# Refining a minibinder for a Vagococcus minor capsid protein

The target is a minor capsid protein from Vagococcus, or possibly one domain of it.

Target sequence: MSGVRIKIQTTGMKDKIKNAGKIAQEAVSVQIAVDSNEYIPKEFGALEASVFADSNFSRGQIIWGVHYAVFVYYGLHMRLRTDKNRNASHLWFEVAKTQKMGDWMRLVSNVYKKEL

Starting binder: DDDDFLKVRIQFPQDDPDDKKDNDKYLDWSKFIAFAYDILFSNFTGIVLTASQALKILDAFLESDADSIEIDRDGNGKRYTIKIGDKKFSIKN

Backbone model:
């Protein structure tokens, strides 16, 4: 037994949601790569550059494509220099996430607001 | 196969691109999807939902071919029945 009935026309809304999601995915993936690179030790310039060469941002794939990346990321057998980058760290994605997650969520929300 | 929702992960060359069980490499977008849908739903309906309710409606809407959403509120205002195509949901406040 219903008291109030509301019918909402949603023609085209599904396509708008999917389009906004695609735009947001690419935009936030690029931003995550940029923000994560702020914590990569500067002695690893090829590592930093590889994320732009090897990623598929439109699919949300953020790839540091040099073969030694995993060892620098987890700190195995590596000493970090901080004379050129005081923020240098292992686990640069996790560090960036701790600092920037709110900004990333805000970026994605702004895309949805703009595209809807 | 993940084009419908945001899927963001980091990878290294040794990773299997299809392996989805390493949670440290993914962002958990569930709260974000609920937040984005709440903005969208509020723009069209004026009805504010919890994040869990919004996720239910969004999932059903994206899986459906429906071009409308019907919302029936009982006379007490305690329950919504939401119809999207052939699917029905009951949501308690």
């Amino acid at each position: 037994m219903s008291g109030v009935r509301i019918k909402i026309q949603t023609t085209g809304m599904k396509d708008k949601i999917k389009n906004a999601g695609k735009i947001a995915q690419e935009a936030v993936s690029v931003q995550i790569a940029v923000d994560s690179n702020e914590y990569i030790p500067k002695e690893f310039g090829a590592l930093e550059a590889s994320v732009f060469a090897d990623s598929n941002f439109s699919r949300g794939q953020i790839i540091w494509g040099v073969h030694y990346a995993v060892f620098v990321y987890y700190g195995l057998h590596m000493r970090l220099r901080t004379d050129k980058n005081r923020n240098a760290s292992h686990l640069w994605f996790e560090v960036a996430k701790t600092q920037k997650m709110g900004d990333w969520m805000r970026l994605v929300s702004n895309v949805y607001k703009k595209e809807l | 196969d993940d084009d419908d929702f945001l899927k963001v992960r980091i990878q290294f060359p040794q990773d299997d691109p299809d392996d989805k069980k390493d949670n440290d490499k993914y962002l958990d977008w569930s709260k974000f999807i609920a937040f984005a849908y709440d903005i969208l739903f509020s723009n069209f309906t004026g009805i504010v939902l919890t994040a869990s309710q919004a996720l239910k409606i969004l999932d059903a809407f994206l899986e459906s071919d429906a071009d409308s959403i019907e919302i029936d509120r009982d006379g007490n205002g305690k329950r919504y029945t939401i119809k999207i195509g052939d699917k029905k949901f009951s949501i308690k406040n």

Every structure and every effect on binding described here is a computer prediction, not a measurement.

## Trial 1: F12→Y/D67→Q

The binder's loop residue F12 rests against the target's W64, A69, V70 and Y73, while D67 hydrogen-bonds through its backbone to target T10. The variant scores below the starting binder, which remains the working design. No reliable bound structure emerges. Burying tyrosine's hydroxyl among nonpolar side chains may be costly, but either replacement could be responsible.

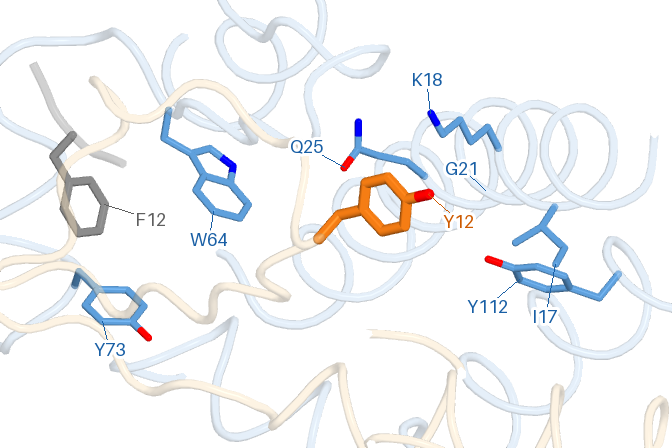
F12→Y overlaid on the earlier pose, with the old side chain gray, the new one orange and target residues, including Q25, W64 and Y73, blue. In every panel, a dashed line is a polar contact in that particular model; the text goes by what most predictions agree on, which may be fewer bonds.

## Trial 2: I39→A

I39, in the binder's first helix, leans on target K113. Shortening it leaves the score essentially unchanged. Alanine only grazes the lysine, suggesting that this contact contributes little.

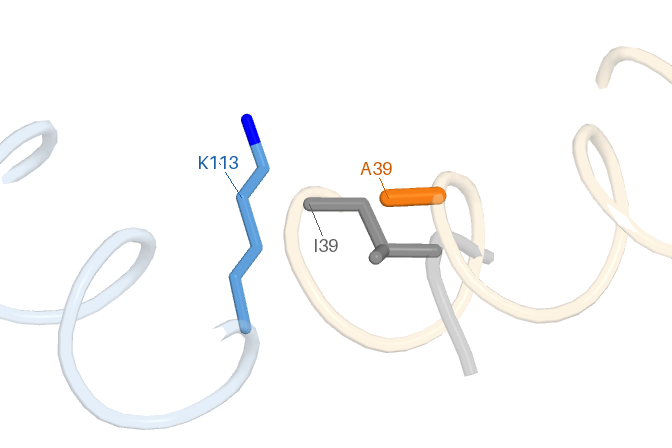
I39→A beside target K113.

## Trial 3: D3→E/S68→E

Binder D3 has no lasting partner; S68, in the third strand, touches target K7 and makes a backbone hydrogen bond to target T10. The pair scores level with the working design. E3 stays free, while E68 keeps the backbone bond and exchanges the K7 contact for a hydrogen bond to target Q9, perhaps an even trade.

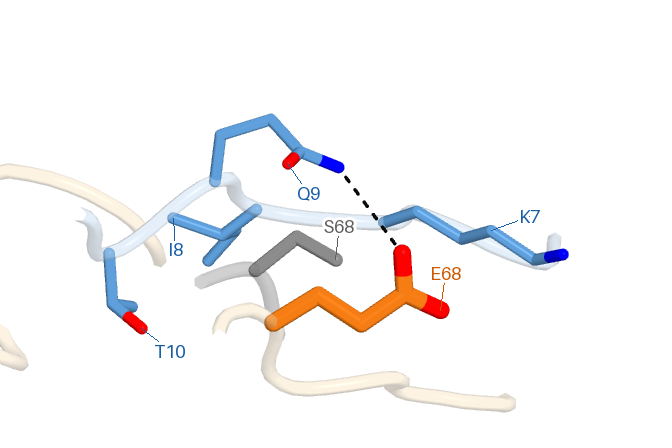
S68→E with target K7, I8, Q9 and T10.

## Trial 4: L40→H/F61→Y/L62→I

Binder L40 touches the target's M13 and L116. In the second helix, F61 lies against target T10, M13, K14 and I17, and L62's backbone bonds to K14. The score holds steady. H40 retains only L116 and I62 loses the backbone bond, whereas Y61 keeps its neighbors and adds hydrogen bonds to T10. Gains and losses may cancel.

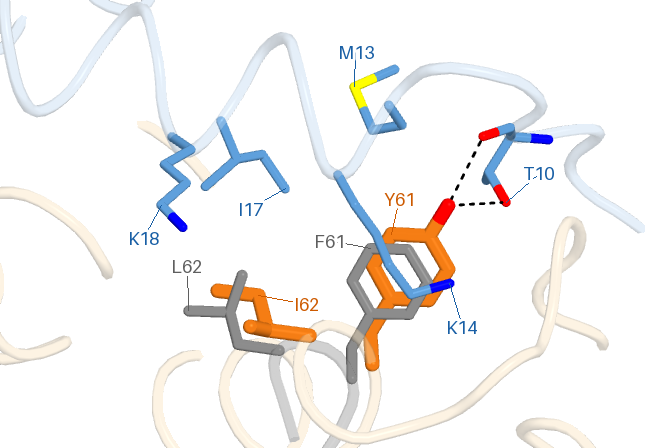
F61→Y/L62→I near target T10, M13, K14, I17 and K18.

## Trial 5: T45→E/F61→L

Binder T45 brushes target I8, and F61 covers the patch from target T10 to I17. This variant scores neither above nor below the working design. E45 finds no steady partner and L61 reaches only T10, but binder L62 now meets target I17. The ring at 61 appears dispensable, perhaps because its neighbor compensates.

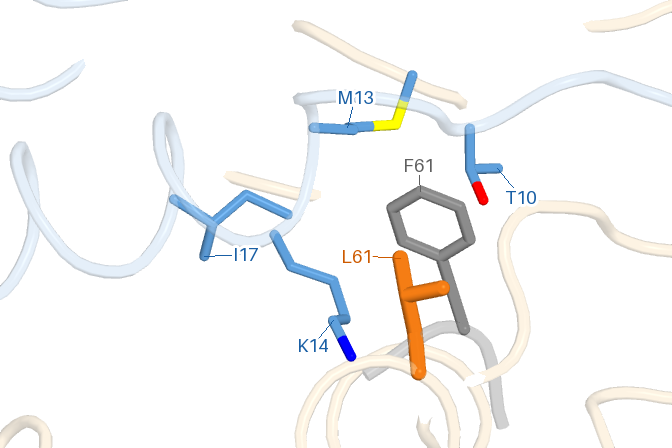
F61→L with target T10, M13, K14 and I17.

## Trial 6: L27→P/F61→Y/R73→Y

L27, in the binder's second strand, contacts target M101 and W104; F61 sits by target T10 and K14; R73 pairs its backbone with target V4. Together the replacements make little difference to the score. P27 touches target F93 instead, and Y61 again hydrogen-bonds to T10. The binder's Y73 preserves the pairing, which plausibly depends little on the side chain.

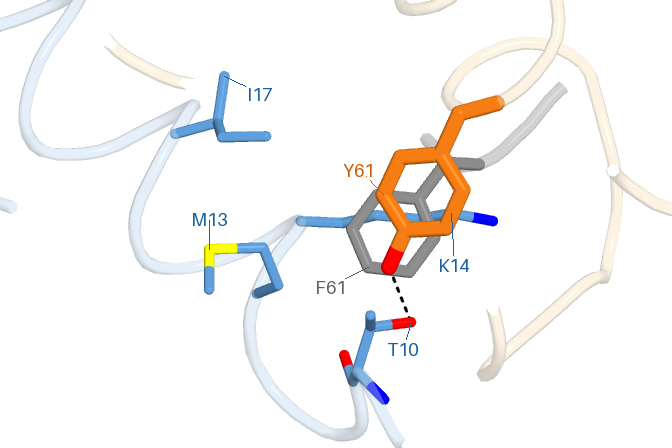
F61→Y beside target T10, M13, K14 and I17.

## Trial 7: N43→E

N43, in the binder's first helix, makes no persistent target contact. With glutamate, the design scores about the same. E43 also stays unengaged, so its charge probably has little to act on.

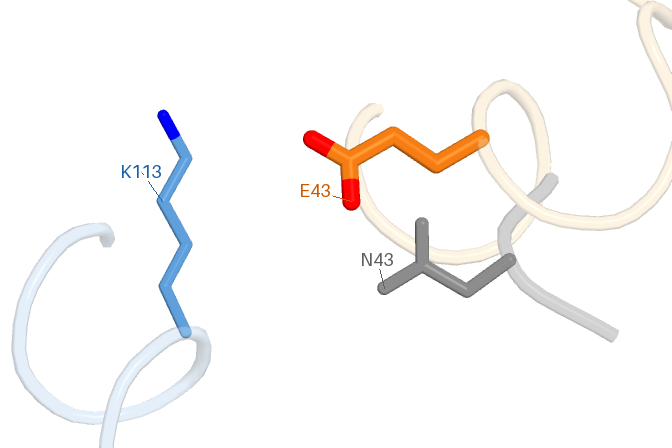
N43→E with target K113.

## Trial 8: F5→Y/F32→G/I39→V

The binder's F5 has no stable contact, F32 presses against target M105 and V108, and I39 touches target K113. The result is a near tie with the working design. G32 and V39 give up most of that packing, but Y5 settles against target I63, G65, V66 and H67, and binder W29 gains target M101, W104 and M105. These aromatic contacts may offset the missing ring.

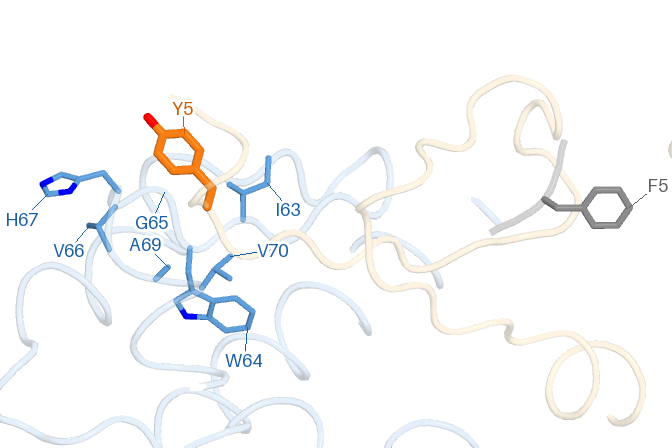
F5→Y, with the old binder overlaid on the new pose, near target I63, W64, G65, V66 and H67.

## Trial 9: L6→K

L6, in the binder's N-terminal loop, lies against A24 and Q25 on a target helix. Lysine scores above the working design and is carried forward. K6 only skims Q25, while binder W29 takes up both A24 and Q25. A charged side chain that prefers water may free this surface for the larger tryptophan.

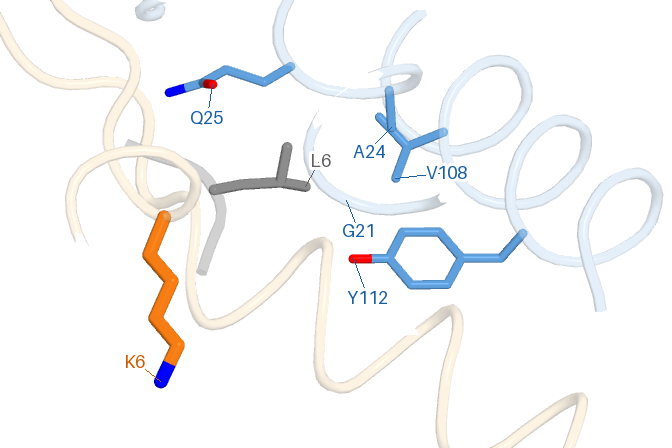
L6→K near target G21, A24, Q25, V108 and Y112.

## Trial 10: F12→L/N23→K

Binder F12 contacts the target's W64, A69, V70 and Y73, whereas N23 has no regular partner. The variant falls far below the working design and yields no trustworthy pose. Losing the aromatic ring is a plausible cause, although the added lysine cannot be excluded.

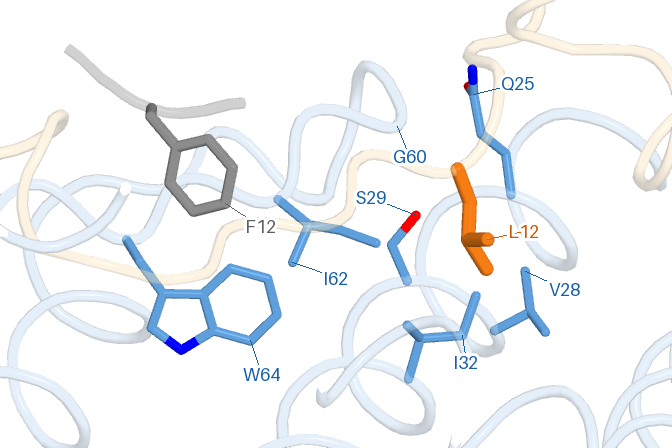
F12→L overlaid on the earlier pose, with target Q25, V28, I32, I62 and W64.

## Trial 11: D4→E

The binder's D4 hydrogen-bonds through its backbone to target Q25. Lengthening the side chain has no appreciable effect on the score. E4 lacks a steady contact, so that bond seems expendable.

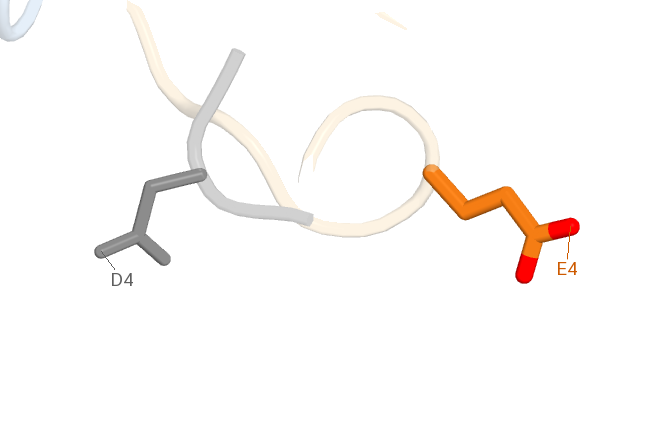
D4→E, with the old binder overlaid on the new pose and no target residue close enough to draw.

## Trial 12: P13→L/F35→L/I69→L

Binder P13 touches target G65 and V66, and F35 meets target M105 and S109. I69 pairs its backbone with target I8 and rests on T10. This combination scores far below the working design, with no dependable complex predicted. It removes a loop-stiffening proline, an aromatic ring and a strand-favoring branched residue; any of these losses could matter.

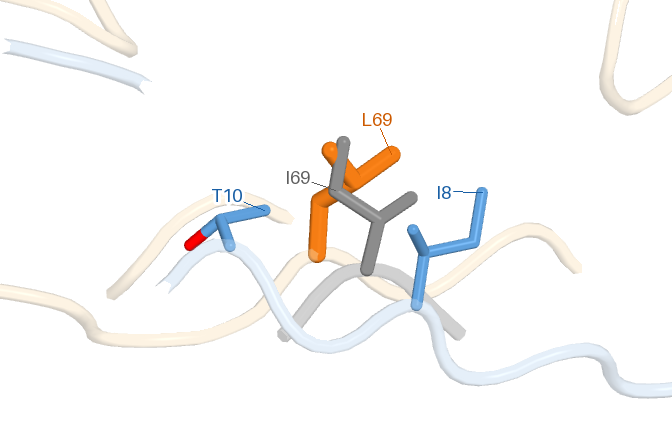
I69→L beside target I8 and T10.

## Trial 13: L40→V/F44→K/D72→E

Binder L40 lies against the target's Y112, K113 and L116, F44 has no consistent contact, and D72 touches target R5. The variant scores above the working design and replaces it. V40 and E72 keep the same partners, and K44 just reaches L116.

The pose also shifts. Binder K6 now touches target H67 and forms backbone bonds with A69 and V70, while binder R9 loses its pairing with target G60 and I62. The new arrangement may explain the gain, but no single replacement can take the credit.

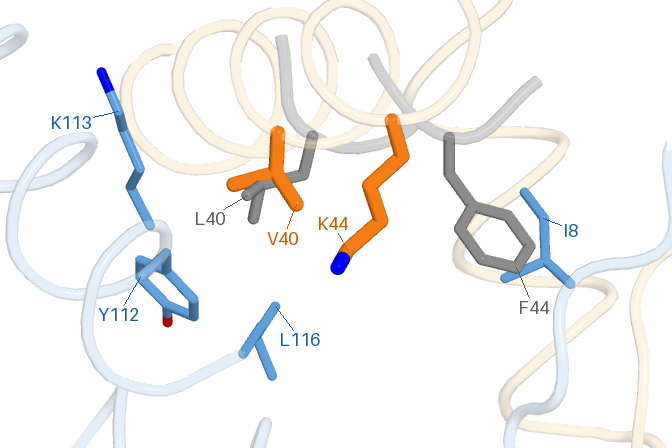
L40→V/F44→K with target I8, Y112, K113 and L116.

## Trial 14: Y37→M/R73→A

Y37, in the binder's first helix, makes no lasting contact, and R73 pairs its backbone with target V4. The score rises above that of the working design, and both replacements are kept. M37 lightly touches target L116, and A73 maintains the pairing. Binder L62 gains target K18, while F61 and S64 lose target K14. These contacts do not clearly explain the improvement.

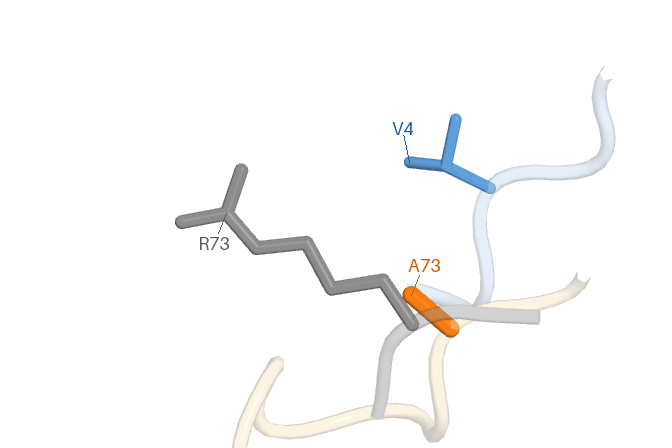
R73→A beside target V4.

## Trial 15: F12→L

In the current pose, binder F12 nestles among the target's Q25, V28, I32 and G60, with a backbone bond to G60. Leucine scores far below the working design. It retains I32 and G60 and picks up S29, but loses Q25 and V28. Because the replacement stands alone, the drop belongs to position 12. Leucine probably cannot fill the site as the broad, flat ring does.

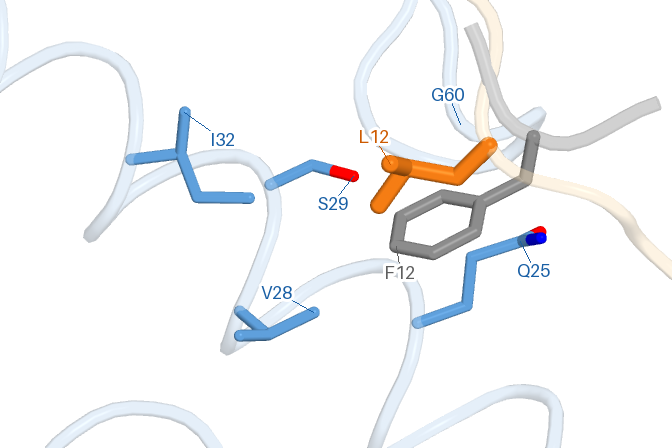
F12→L among target Q25, V28, S29, I32 and G60.

## Trial 16: F12→L/N43→E/E70→D

Binder F12 occupies that same site, N43 grazes target K113, and E70 forms a salt bridge with target K7. The variant lands far below the working design. E43 remains marginal and D70 preserves the salt bridge, but L12 again loses target Q25 and V28. Given trial 15, the leucine is the likely cause.

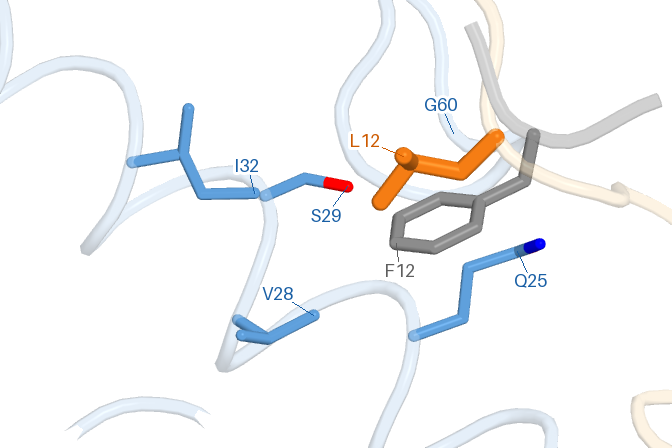
F12→L with target Q25, V28, S29, I32 and G60.

## What the predictions favor

The best design comes from trial 14 and carries L6→K/Y37→M/L40→V/F44→K/D72→E/R73→A. It scores far above the starting binder, and its interface is predicted with confidence.

Final binder: DDDDFKKVRIQFPQDDPDDKKDNDKYLDWSKFIAFAMDIVFSNKTGIVLTASQALKILDAFLESDADSIEIEADGNGKRYTIKIGDKKFSIKN

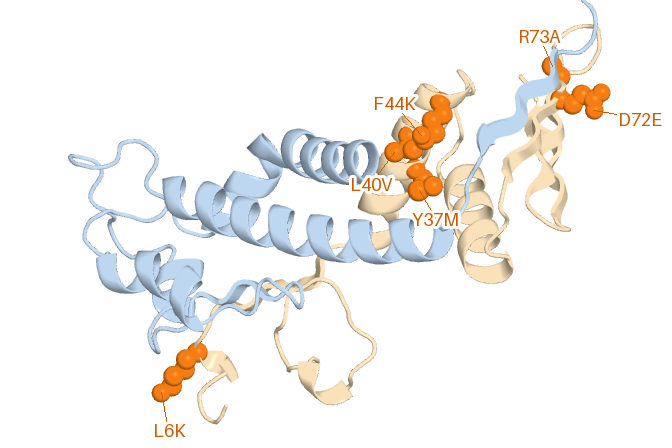
The final complex, with the target pale blue, the binder pale orange and side chains that differ from the start as orange spheres.

The predictions favor a binder that pairs with the target's strands in two places. Binder V8, I10 and F12 form backbone bonds with target W64, I62 and G60, while D67, I69, I71 and A73 run along target T10, I8, I6 and V4. Acidic side chains suit the nearby positive charges: binder E70 meets target K7, E72 meets R5, and D16 and D19 meet R59.

Phenylalanine at binder position 12 is the clearest side-chain preference. Lysine is favored over leucine at 6. In the first helix, nonpolar W29, F32, F35, A36 and V40 cover the target surface from M101 to L116, and F61 and L62 in the second cover target I17. Position 61 accepts tyrosine or leucine in the combinations tried, and 39 and 43 appear tolerant.

The replacements to avoid are F12→L and, as combinations, F12→Y/D67→Q and P13→L/F35→L/I69→L.